The antibody Fv studied here covered a face of the sulfur carrier protein ThiS, from a Myxococcales bacterium, formed by neighbouring strands, an adjacent loop and the C-terminal tail. Small hydrophobic side chains lay at its centre, with charged ones around the rim. All structures and outcomes below reflect how a predictive model saw the interface, and none was measured in a laboratory.

Target sequence: MGEAPTDSANAVGVEVEIVVNGDATKLSGSSSVADLLVSLDMSDRRVAVAVNRNIVVRSSYRDVQLASGDRIEILEAVGGG

Starting Fv: VH: QVQLVESGAEVKKPGSSVKVSCKASGGLFEYDIFSWVRQAPGRGLEWMGRFIPVFDEANYAQNFPGRVTITADKSTSTVYMELRSLTSDDTAVYYCARGGFDLTIDVWGQGTMVTVSS VL: AIRMTQSPSTLSASVGDRVTITCRASQTIRNYLAWYQQKPGKAPKLLIYDANRLQSGVPSRFSGSGSGTEFTLTISSLQPDDFATYYCQQYFNNQGPTFGQGTRLEIK

Co-folded model of the target and the binder:
Amino acid sequence: MGEAPTDSANAVGVEVEIVVNGDATKLSGSSSVADLLVSLDMSDRRVAVAVNRNIVVRSSYRDVQLASGDRIEILEAVGGG
Amino acid sequence: QVQLVESGAEVKKPGSSVKVSCKASGGLFEYDIFSWVRQAPGRGLEWMGRFIPVFDEANYAQNFPGRVTITADKSTSTVYMELRSLTSDDTAVYYCARGGFDLTIDVWGQGTMVTVSS
Amino acid sequence: AIRMTQSPSTLSASVGDRVTITCRASQTIRNYLAWYQQKPGKAPKLLIYDANRLQSGVPSRFSGSGSGTEFTLTISSLQPDDFATYYCQQYFNNQGPTFGQGTRLEIK
Repeated sequence: MGEAPTDSANAVGVEVEIVVNGDATKLSGSSSVADLLVSLDMSDRRVAVAVNRNIVVRSSYRDVQLASGDRIEILEAVGGG
Repeated sequence: QVQLVESGAEVKKPGSSVKVSCKASGGLFEYDIFSWVRQAPGRGLEWMGRFIPVFDEANYAQNFPGRVTITADKSTSTVYMELRSLTSDDTAVYYCARGGFDLTIDVWGQGTMVTVSS
Repeated sequence: AIRMTQSPSTLSASVGDRVTITCRASQTIRNYLAWYQQKPGKAPKLLIYDANRLQSGVPSRFSGSGSGTEFTLTISSLQPDDFATYYCQQYFNNQGPTFGQGTRLEIK
């Protein structure tokens, strides 16, 4: 059985250029939806996320990788919580 | 394919309220966003608000402060819009509409005519 | 809220004409712009989204262009079935969509 690859792309300095709710956003290195939410200080907020019009459920945040040109829509719940 | 079927036409007196229903079928209700858009006779389209089933929340346009309530019943895949304190200026066709998180609207109900007259 | 202004308010044209309708946003909306067609007594129908992408089932004579604050809808060869009112709609950011006031296309 092969081992899962280890990825150290964060040391490379590659930028991912995306659009989040209409605003241009840059992320360094290999970035998941989870990483994006960390960078926006939204990891513990109640949100819904779509990447290129496809819903990304919370259990998939770490698995969905972002690429330059991706369009991200983040809706945040307003109610008490 | 997604379909939206609205309740029937209403005739109301000034000062009363109206509640229009919109039954959705053929889609994944929880992952859609439902809007209400109205159109006065001979006039343009006016977005009133939306319901977001995954949050069980509604957001409202600023030009209807405190007069609109949008709710849903997920068990019947039905969205409701209630407009209170009606005046003759509220005479319009009321559309329910559906879109994904991108907020485009790709499915429209048939429209519900609400006439407000004394 | 982002204001959407269409021009002209009314346009008269003949079958076969190339017509263009313009929509201006009060601030940049990038490409978050949709066009709708509405015939009398009917609900609106989505024609174009993301400024220039044609919705499935819409005839190829319809096209959209623009980005930022200026957008156009073009009908390359007007058909009798194209008599309708056309609306642009922005869906930029979370403040909710707004519509232009509409352009009524009359076929001579």

Numbering runs sequentially along each chain. Antibody residues are marked heavy-chain or light-chain, and all others belong to the target. Each mutant was compared with the parent sequence, the best design up to that point.

The first mutant combined heavy-chain isoleucine 33 to proline with light-chain tyrosine 32 to phenylalanine, aspartate 50 to serine and asparagine 94 to aspartate, and it underperformed in silico. No reliable pose emerged. It lacked the light-chain hydroxyl and carboxylate that had engaged Glu73 and Arg71, which may have contributed.

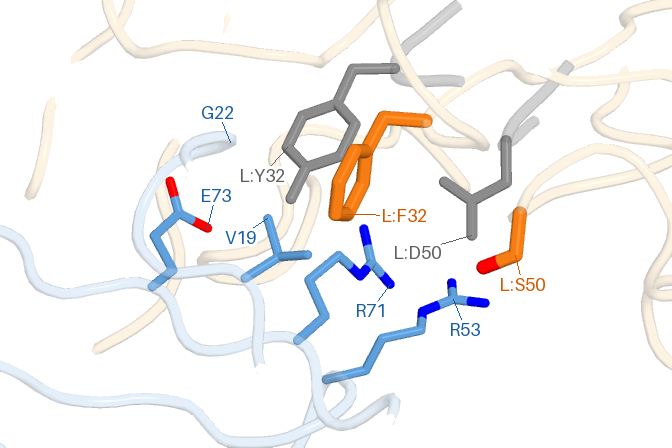
Light-chain tyrosine 32 to phenylalanine and aspartate 50 to serine near Gly22, Arg53, Arg71 and Glu73, with old side chains gray, new ones orange and target residues blue. These views use one predicted model apiece and draw its polar contacts as dashes; some don't hold up in repeat predictions, and the text doesn't count them.

Heavy-chain isoleucine 33 to glutamine and aspartate 102 to phenylalanine were together expected to enhance affinity greatly, and became part of the parent sequence. Heavy-chain position 33 still only grazed Leu75, but heavy-chain Phe102 traded a salt bridge with Arg53 for packing against Asn21 and Glu73. The pose shifted, moving heavy-chain Tyr31 from Ile55 to Ala50, Arg53 and Glu73. Burying an aromatic ring plausibly outweighed losing an ion pair.

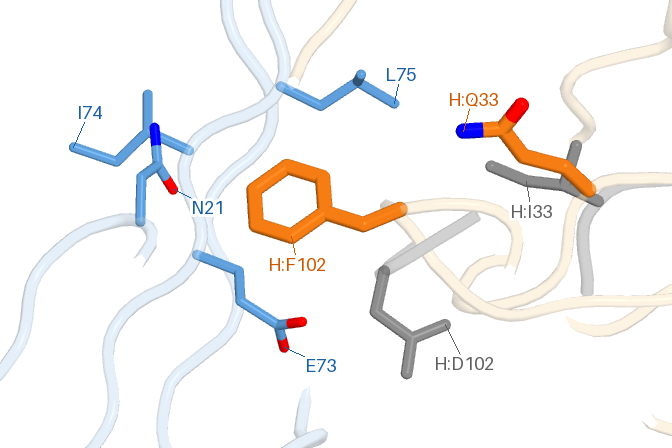
Heavy-chain aspartate 102 to phenylalanine and isoleucine 33 to glutamine near Asn21, Glu73 and Leu75, with the old binder laid onto the new pose.

With heavy-chain glutamate 30 to tryptophan, isoleucine 52 to leucine and glutamate 57 to asparagine, plus light-chain asparagine 94 to arginine, predicted affinity was much lower. The model could not place this mutant confidently. Heavy-chain Glu57 had paired with Arg46 and light-chain Asn94 had rested on Val78, but no single cause could be separated.

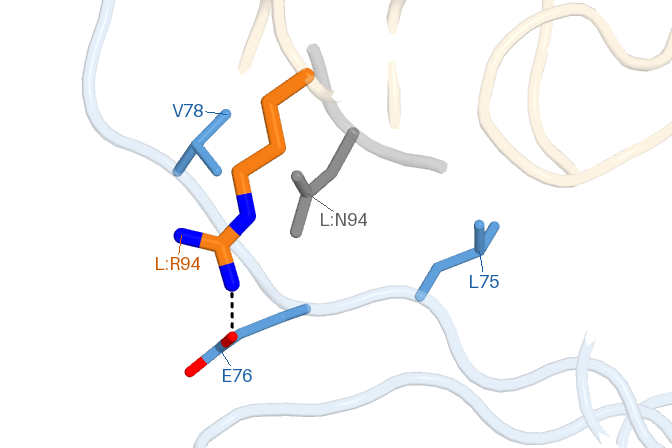
Light-chain asparagine 94 to arginine near Leu75, Glu76 and Val78.

Light-chain arginine 30 to tyrosine and asparagine 93 to proline came out ahead in the prediction and were carried forward. The tyrosine gave up a salt bridge with Asp23 but lay against both Gly22 and Asp23, while the proline added contact with Asn21. Rings may suit this loop because glycine leaves its backbone exposed. The pose shifted again, returning heavy-chain Tyr31 to Ile55 and restoring a backbone hydrogen bond from heavy-chain Phe55 to Arg46.

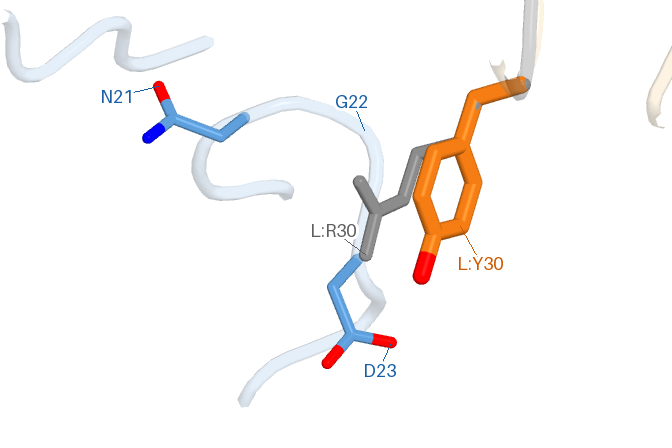
Light-chain arginine 30 to tyrosine beside Asn21, Gly22 and Asp23, with the old binder laid onto the new pose.

Pairing heavy-chain glutamate 57 to aspartate with light-chain tyrosine 30 to valine was predicted to impair binding. The aspartate kept the hydrogen bonds to the backbone of Val78 and Gly79 but packed on Gly79 instead of Ala77 and Val78. The valine no longer reached Asp23. Both smaller side chains apparently covered less of the target.

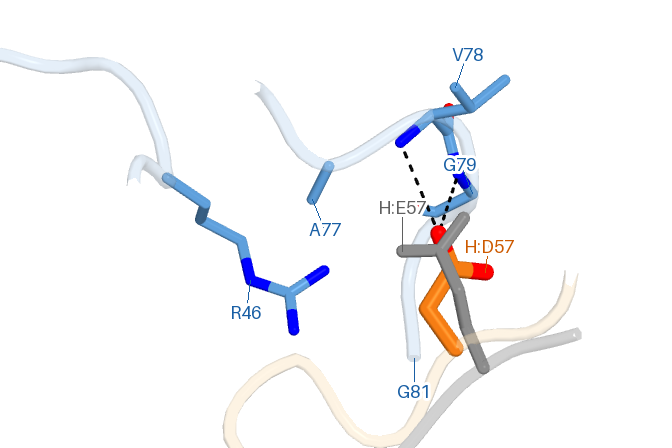
Heavy-chain glutamate 57 to aspartate beside Ala77, Val78 and Gly79.

The mutant carrying heavy-chain phenylalanine 101 to tyrosine and light-chain tyrosine 49 to tryptophan fell far behind in the prediction, and no dependable pose was found. Heavy-chain Phe101 had sat among Ala48, Ile55 and Leu75, where a hydroxyl might lack a partner. The bulkier framework tryptophan near Arg53 could also have interfered.

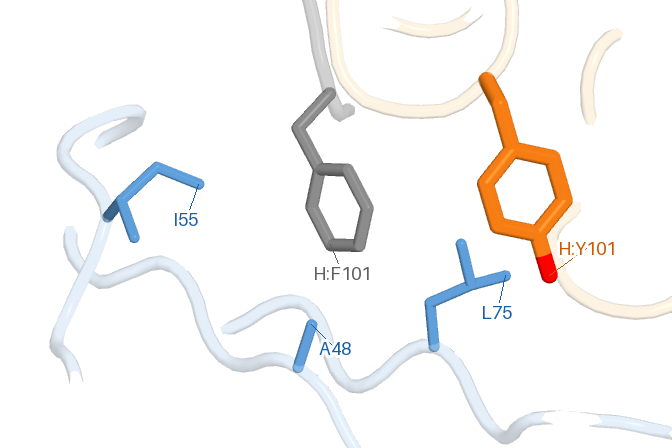
Heavy-chain phenylalanine 101 to tyrosine near Ala48, Ile55 and Leu75, with the mutant laid onto the earlier pose.

Heavy-chain isoleucine 52 to tyrosine and phenylalanine 55 to methionine, with light-chain tyrosine 32 to phenylalanine and phenylalanine 92 to tryptophan, were expected to reduce affinity sharply. The methionine lost Leu75 and Glu76, and the new phenylalanine could not maintain hydrogen bonds to Gly22 and Glu73. The new tyrosine packed on Leu75 and the tryptophan bonded to the Asn21 backbone, apparently without compensating.

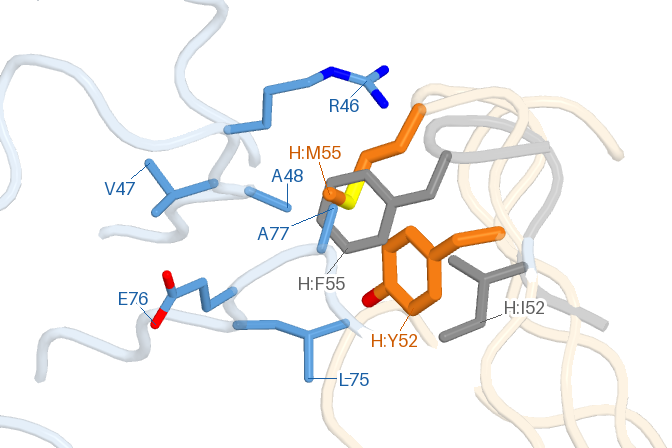
Heavy-chain phenylalanine 55 to methionine and isoleucine 52 to tyrosine near Ala48, Leu75, Glu76 and Ala77.

Light-chain asparagine 31 to aspartate and arginine 53 to serine left predicted affinity essentially unchanged, and were not retained. The aspartate formed a salt bridge with Arg71, and the serine removed a positive charge near the target's own Arg53. Such charges may matter little when exposed to water.

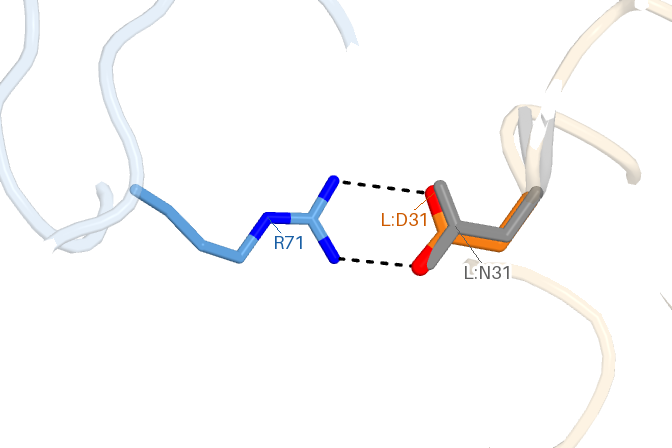
Light-chain asparagine 31 to aspartate beside Arg71.

Predicted affinity was lower after heavy-chain glutamate 57 to asparagine, phenylalanine 102 to glycine and leucine 103 to glutamate, with light-chain arginine 53 to histidine. Heavy-chain Phe102 had by now spread across the strands, including Ala48, Ala50, Ile55 and Leu75, whereas glycine offered only a backbone hydrogen bond to Arg71. The asparagine lost the tail packing and the bond to Gly79. A salt bridge from the new glutamate to Arg53 seemed a poor exchange.

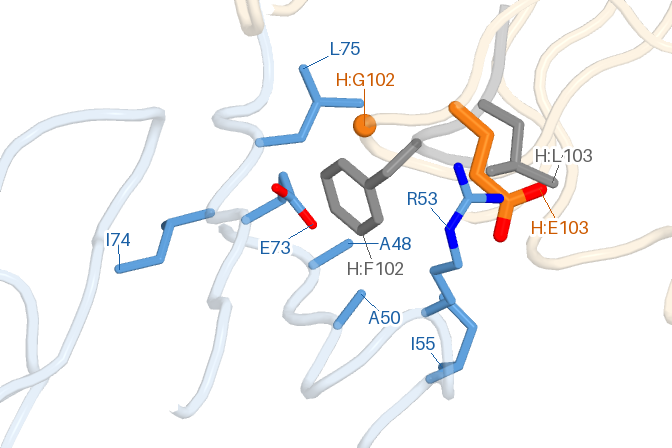
Heavy-chain phenylalanine 102 to glycine and leucine 103 to glutamate near Ala50, Arg53, Ile55 and Leu75.

Heavy-chain glycine 100 to phenylalanine, with light-chain arginine 53 to serine, phenylalanine 92 to leucine and glycine 96 to proline, outperformed the parent sequence in silico and replaced it. None of the new residues made firm contact, so direct interactions did not explain the result. Heavy-chain Phe101 gained Val49 and Ala50 while leaving Ile55, and heavy-chain Phe102 left Val49 and Leu75. Replacing the glycines may have stiffened the CDR3 loops.

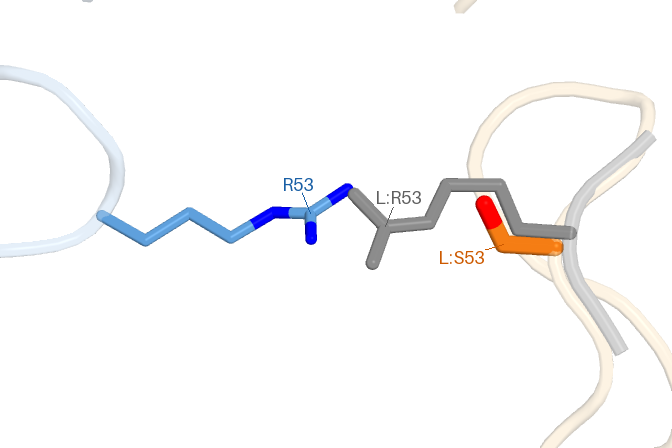
Light-chain arginine 53 to serine opposite the target's Arg53.

Heavy-chain asparagine 59 to isoleucine and phenylalanine 102 to valine, alongside light-chain aspartate 50 to glutamate and asparagine 94 to lysine, were predicted to impair binding severely. The valine lost Ala50, Arg53 and Ile55, and the glutamate kept the salt bridge with Arg71 but not Arg53. The lysine exchanged hydrogen bonds to the backbone of Ile74 and Glu76 for a salt bridge with Glu76, and approached the like-charged Arg45.

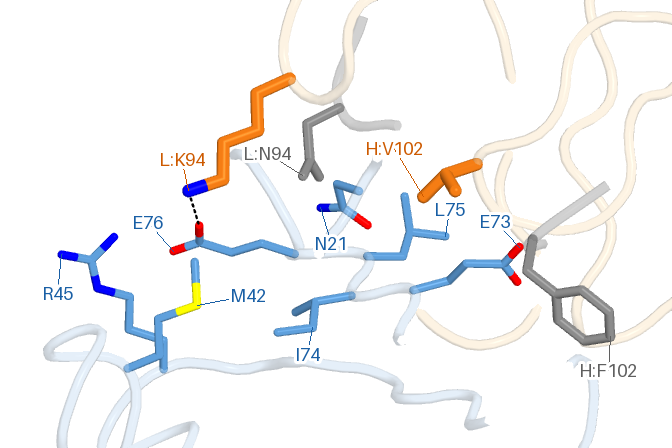
Heavy-chain phenylalanine 102 to valine and light-chain asparagine 94 to lysine near Arg45, Glu73, Ile74, Leu75 and Glu76.

A mutant with heavy-chain phenylalanine 55 to tyrosine and light-chain proline 93 to serine underperformed markedly in silico. Its pose could not be established. The original rings had packed against the largely apolar patch around Ala48 and Leu75 and against Asn21, respectively, and added polarity may have disturbed either site.

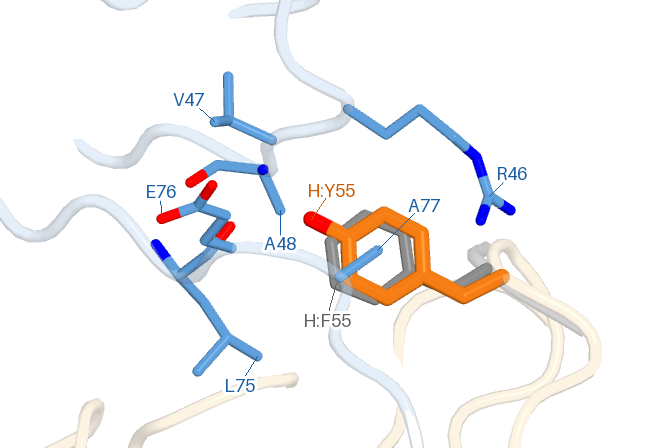
Heavy-chain phenylalanine 55 to tyrosine near Val47, Ala48 and Leu75, with the mutant laid onto the earlier pose.

Heavy-chain phenylalanine 55 to tyrosine, now with light-chain leucine 92 to glycine, came out far behind in the prediction. The tyrosine hydrogen-bonded to the backbone of Ala48 and Leu75 but stopped packing on Ala48, and heavy-chain Phe101 lost Ala50. The hydroxyl may have crowded the patch, although the glycine, which lost a faint contact with Asn21, could have loosened its loop.

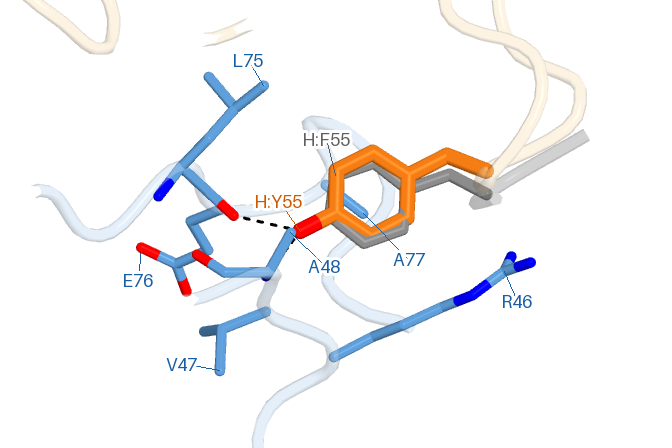
Heavy-chain phenylalanine 55 to tyrosine among Arg46, Val47, Ala48, Leu75 and Ala77.

Heavy-chain phenylalanine 101 to glutamine, with light-chain tyrosine 30 to aspartate, leucine 92 to glutamine and asparagine 94 to arginine, gave much lower predicted affinity. Heavy-chain Gln101 touched only Ile55, abandoning Ala48, Val49, Ala50 and Leu75, and the arginine dropped the bonds to Ile74 and Glu76. New light-chain salt bridges with Arg71 and Asp23 apparently could not offset these losses.

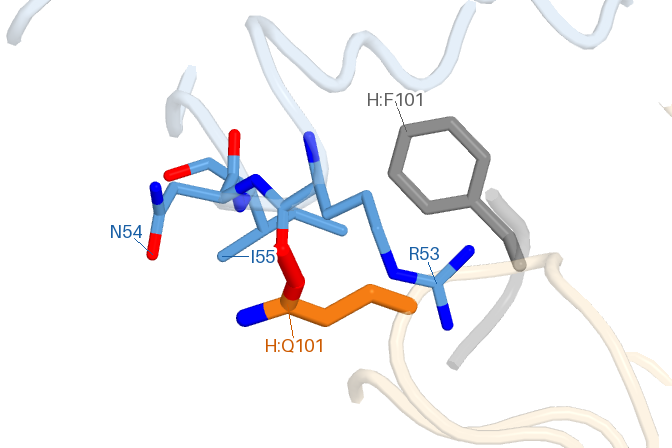
Heavy-chain phenylalanine 101 to glutamine near Arg53, Asn54 and Ile55, with the old binder laid onto the new pose.

Light-chain tyrosine 30 to aspartate and tyrosine 32 to phenylalanine were expected to reduce affinity substantially. The aspartate lost contact with Asp23, which it might also repel. The phenylalanine still packed on Asn21 and Glu73 but had no hydroxyl to bond with Gly22 and Glu73.

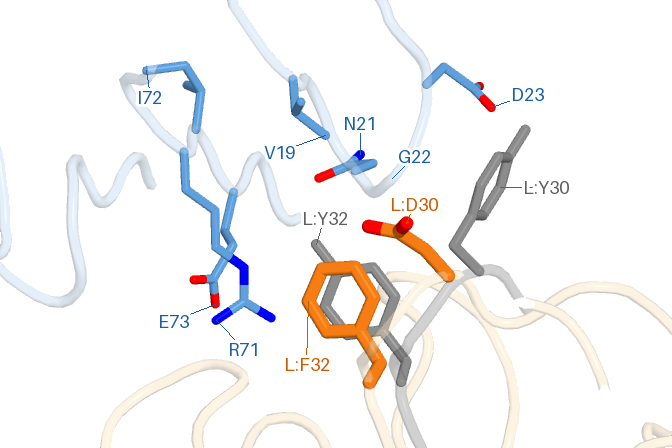
Light-chain tyrosine 32 to phenylalanine and tyrosine 30 to aspartate near Asn21, Gly22, Asp23 and Glu73.

Light-chain tyrosine 32 to leucine and serine 53 to aspartate were predicted to impair binding heavily. The leucine touched only Gly22, the aspartate made no lasting contact, and heavy-chain Phe102 slipped off Ala50 and Arg53. Every mutant lacking light-chain Tyr32 had fallen behind, suggesting that its hydroxyl mattered, though it was never changed alone.

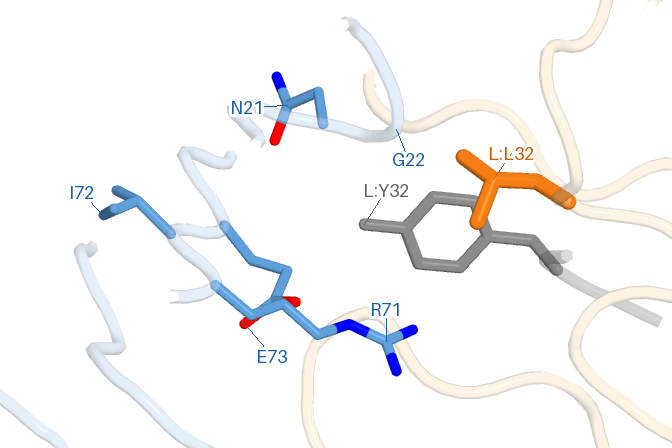
Light-chain tyrosine 32 to leucine near Asn21, Gly22 and Glu73.

The best design was therefore the tenth mutant, which far outperformed the starting Fv in silico and had a confidently predicted interface. It carried heavy-chain Gln33, Phe100 and Phe102, and light-chain Tyr30, Ser53, Leu92, Pro93 and Pro96.

Final Fv: VH: QVQLVESGAEVKKPGSSVKVSCKASGGLFEYDQFSWVRQAPGRGLEWMGRFIPVFDEANYAQNFPGRVTITADKSTSTVYMELRSLTSDDTAVYYCARGFFFLTIDVWGQGTMVTVSS VL: AIRMTQSPSTLSASVGDRVTITCRASQTIYNYLAWYQQKPGKAPKLLIYDANSLQSGVPSRFSGSGSGTEFTLTISSLQPDDFATYYCQQYLPNQPPTFGQGTRLEIK

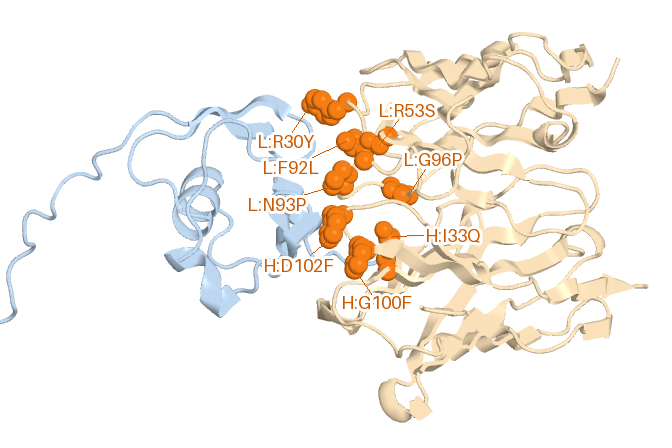
The whole final complex, with the target pale blue, the binder pale orange and side chains that differ from the start as orange spheres.

Although no mutation was tested alone, the predictions favored phenylalanines at heavy-chain positions 55, 101 and 102, covering Ala48, Ala50, Ile55 and Leu75. On the loop from Asn21 to Asp23 they favored light-chain Tyr30 and Pro93, with light-chain Tyr32 bonding to Gly22 and Glu73. Polar anchors completed the interface: heavy-chain Glu57 at the tail, light-chain Asn94 on the backbone of Ile74 and Glu76, and light-chain Asp50 between Arg53 and Arg71. They disfavored shrinking the aromatic residues, adding hydroxyls over the hydrophobic centre, and giving up packing or backbone hydrogen bonds for new salt bridges.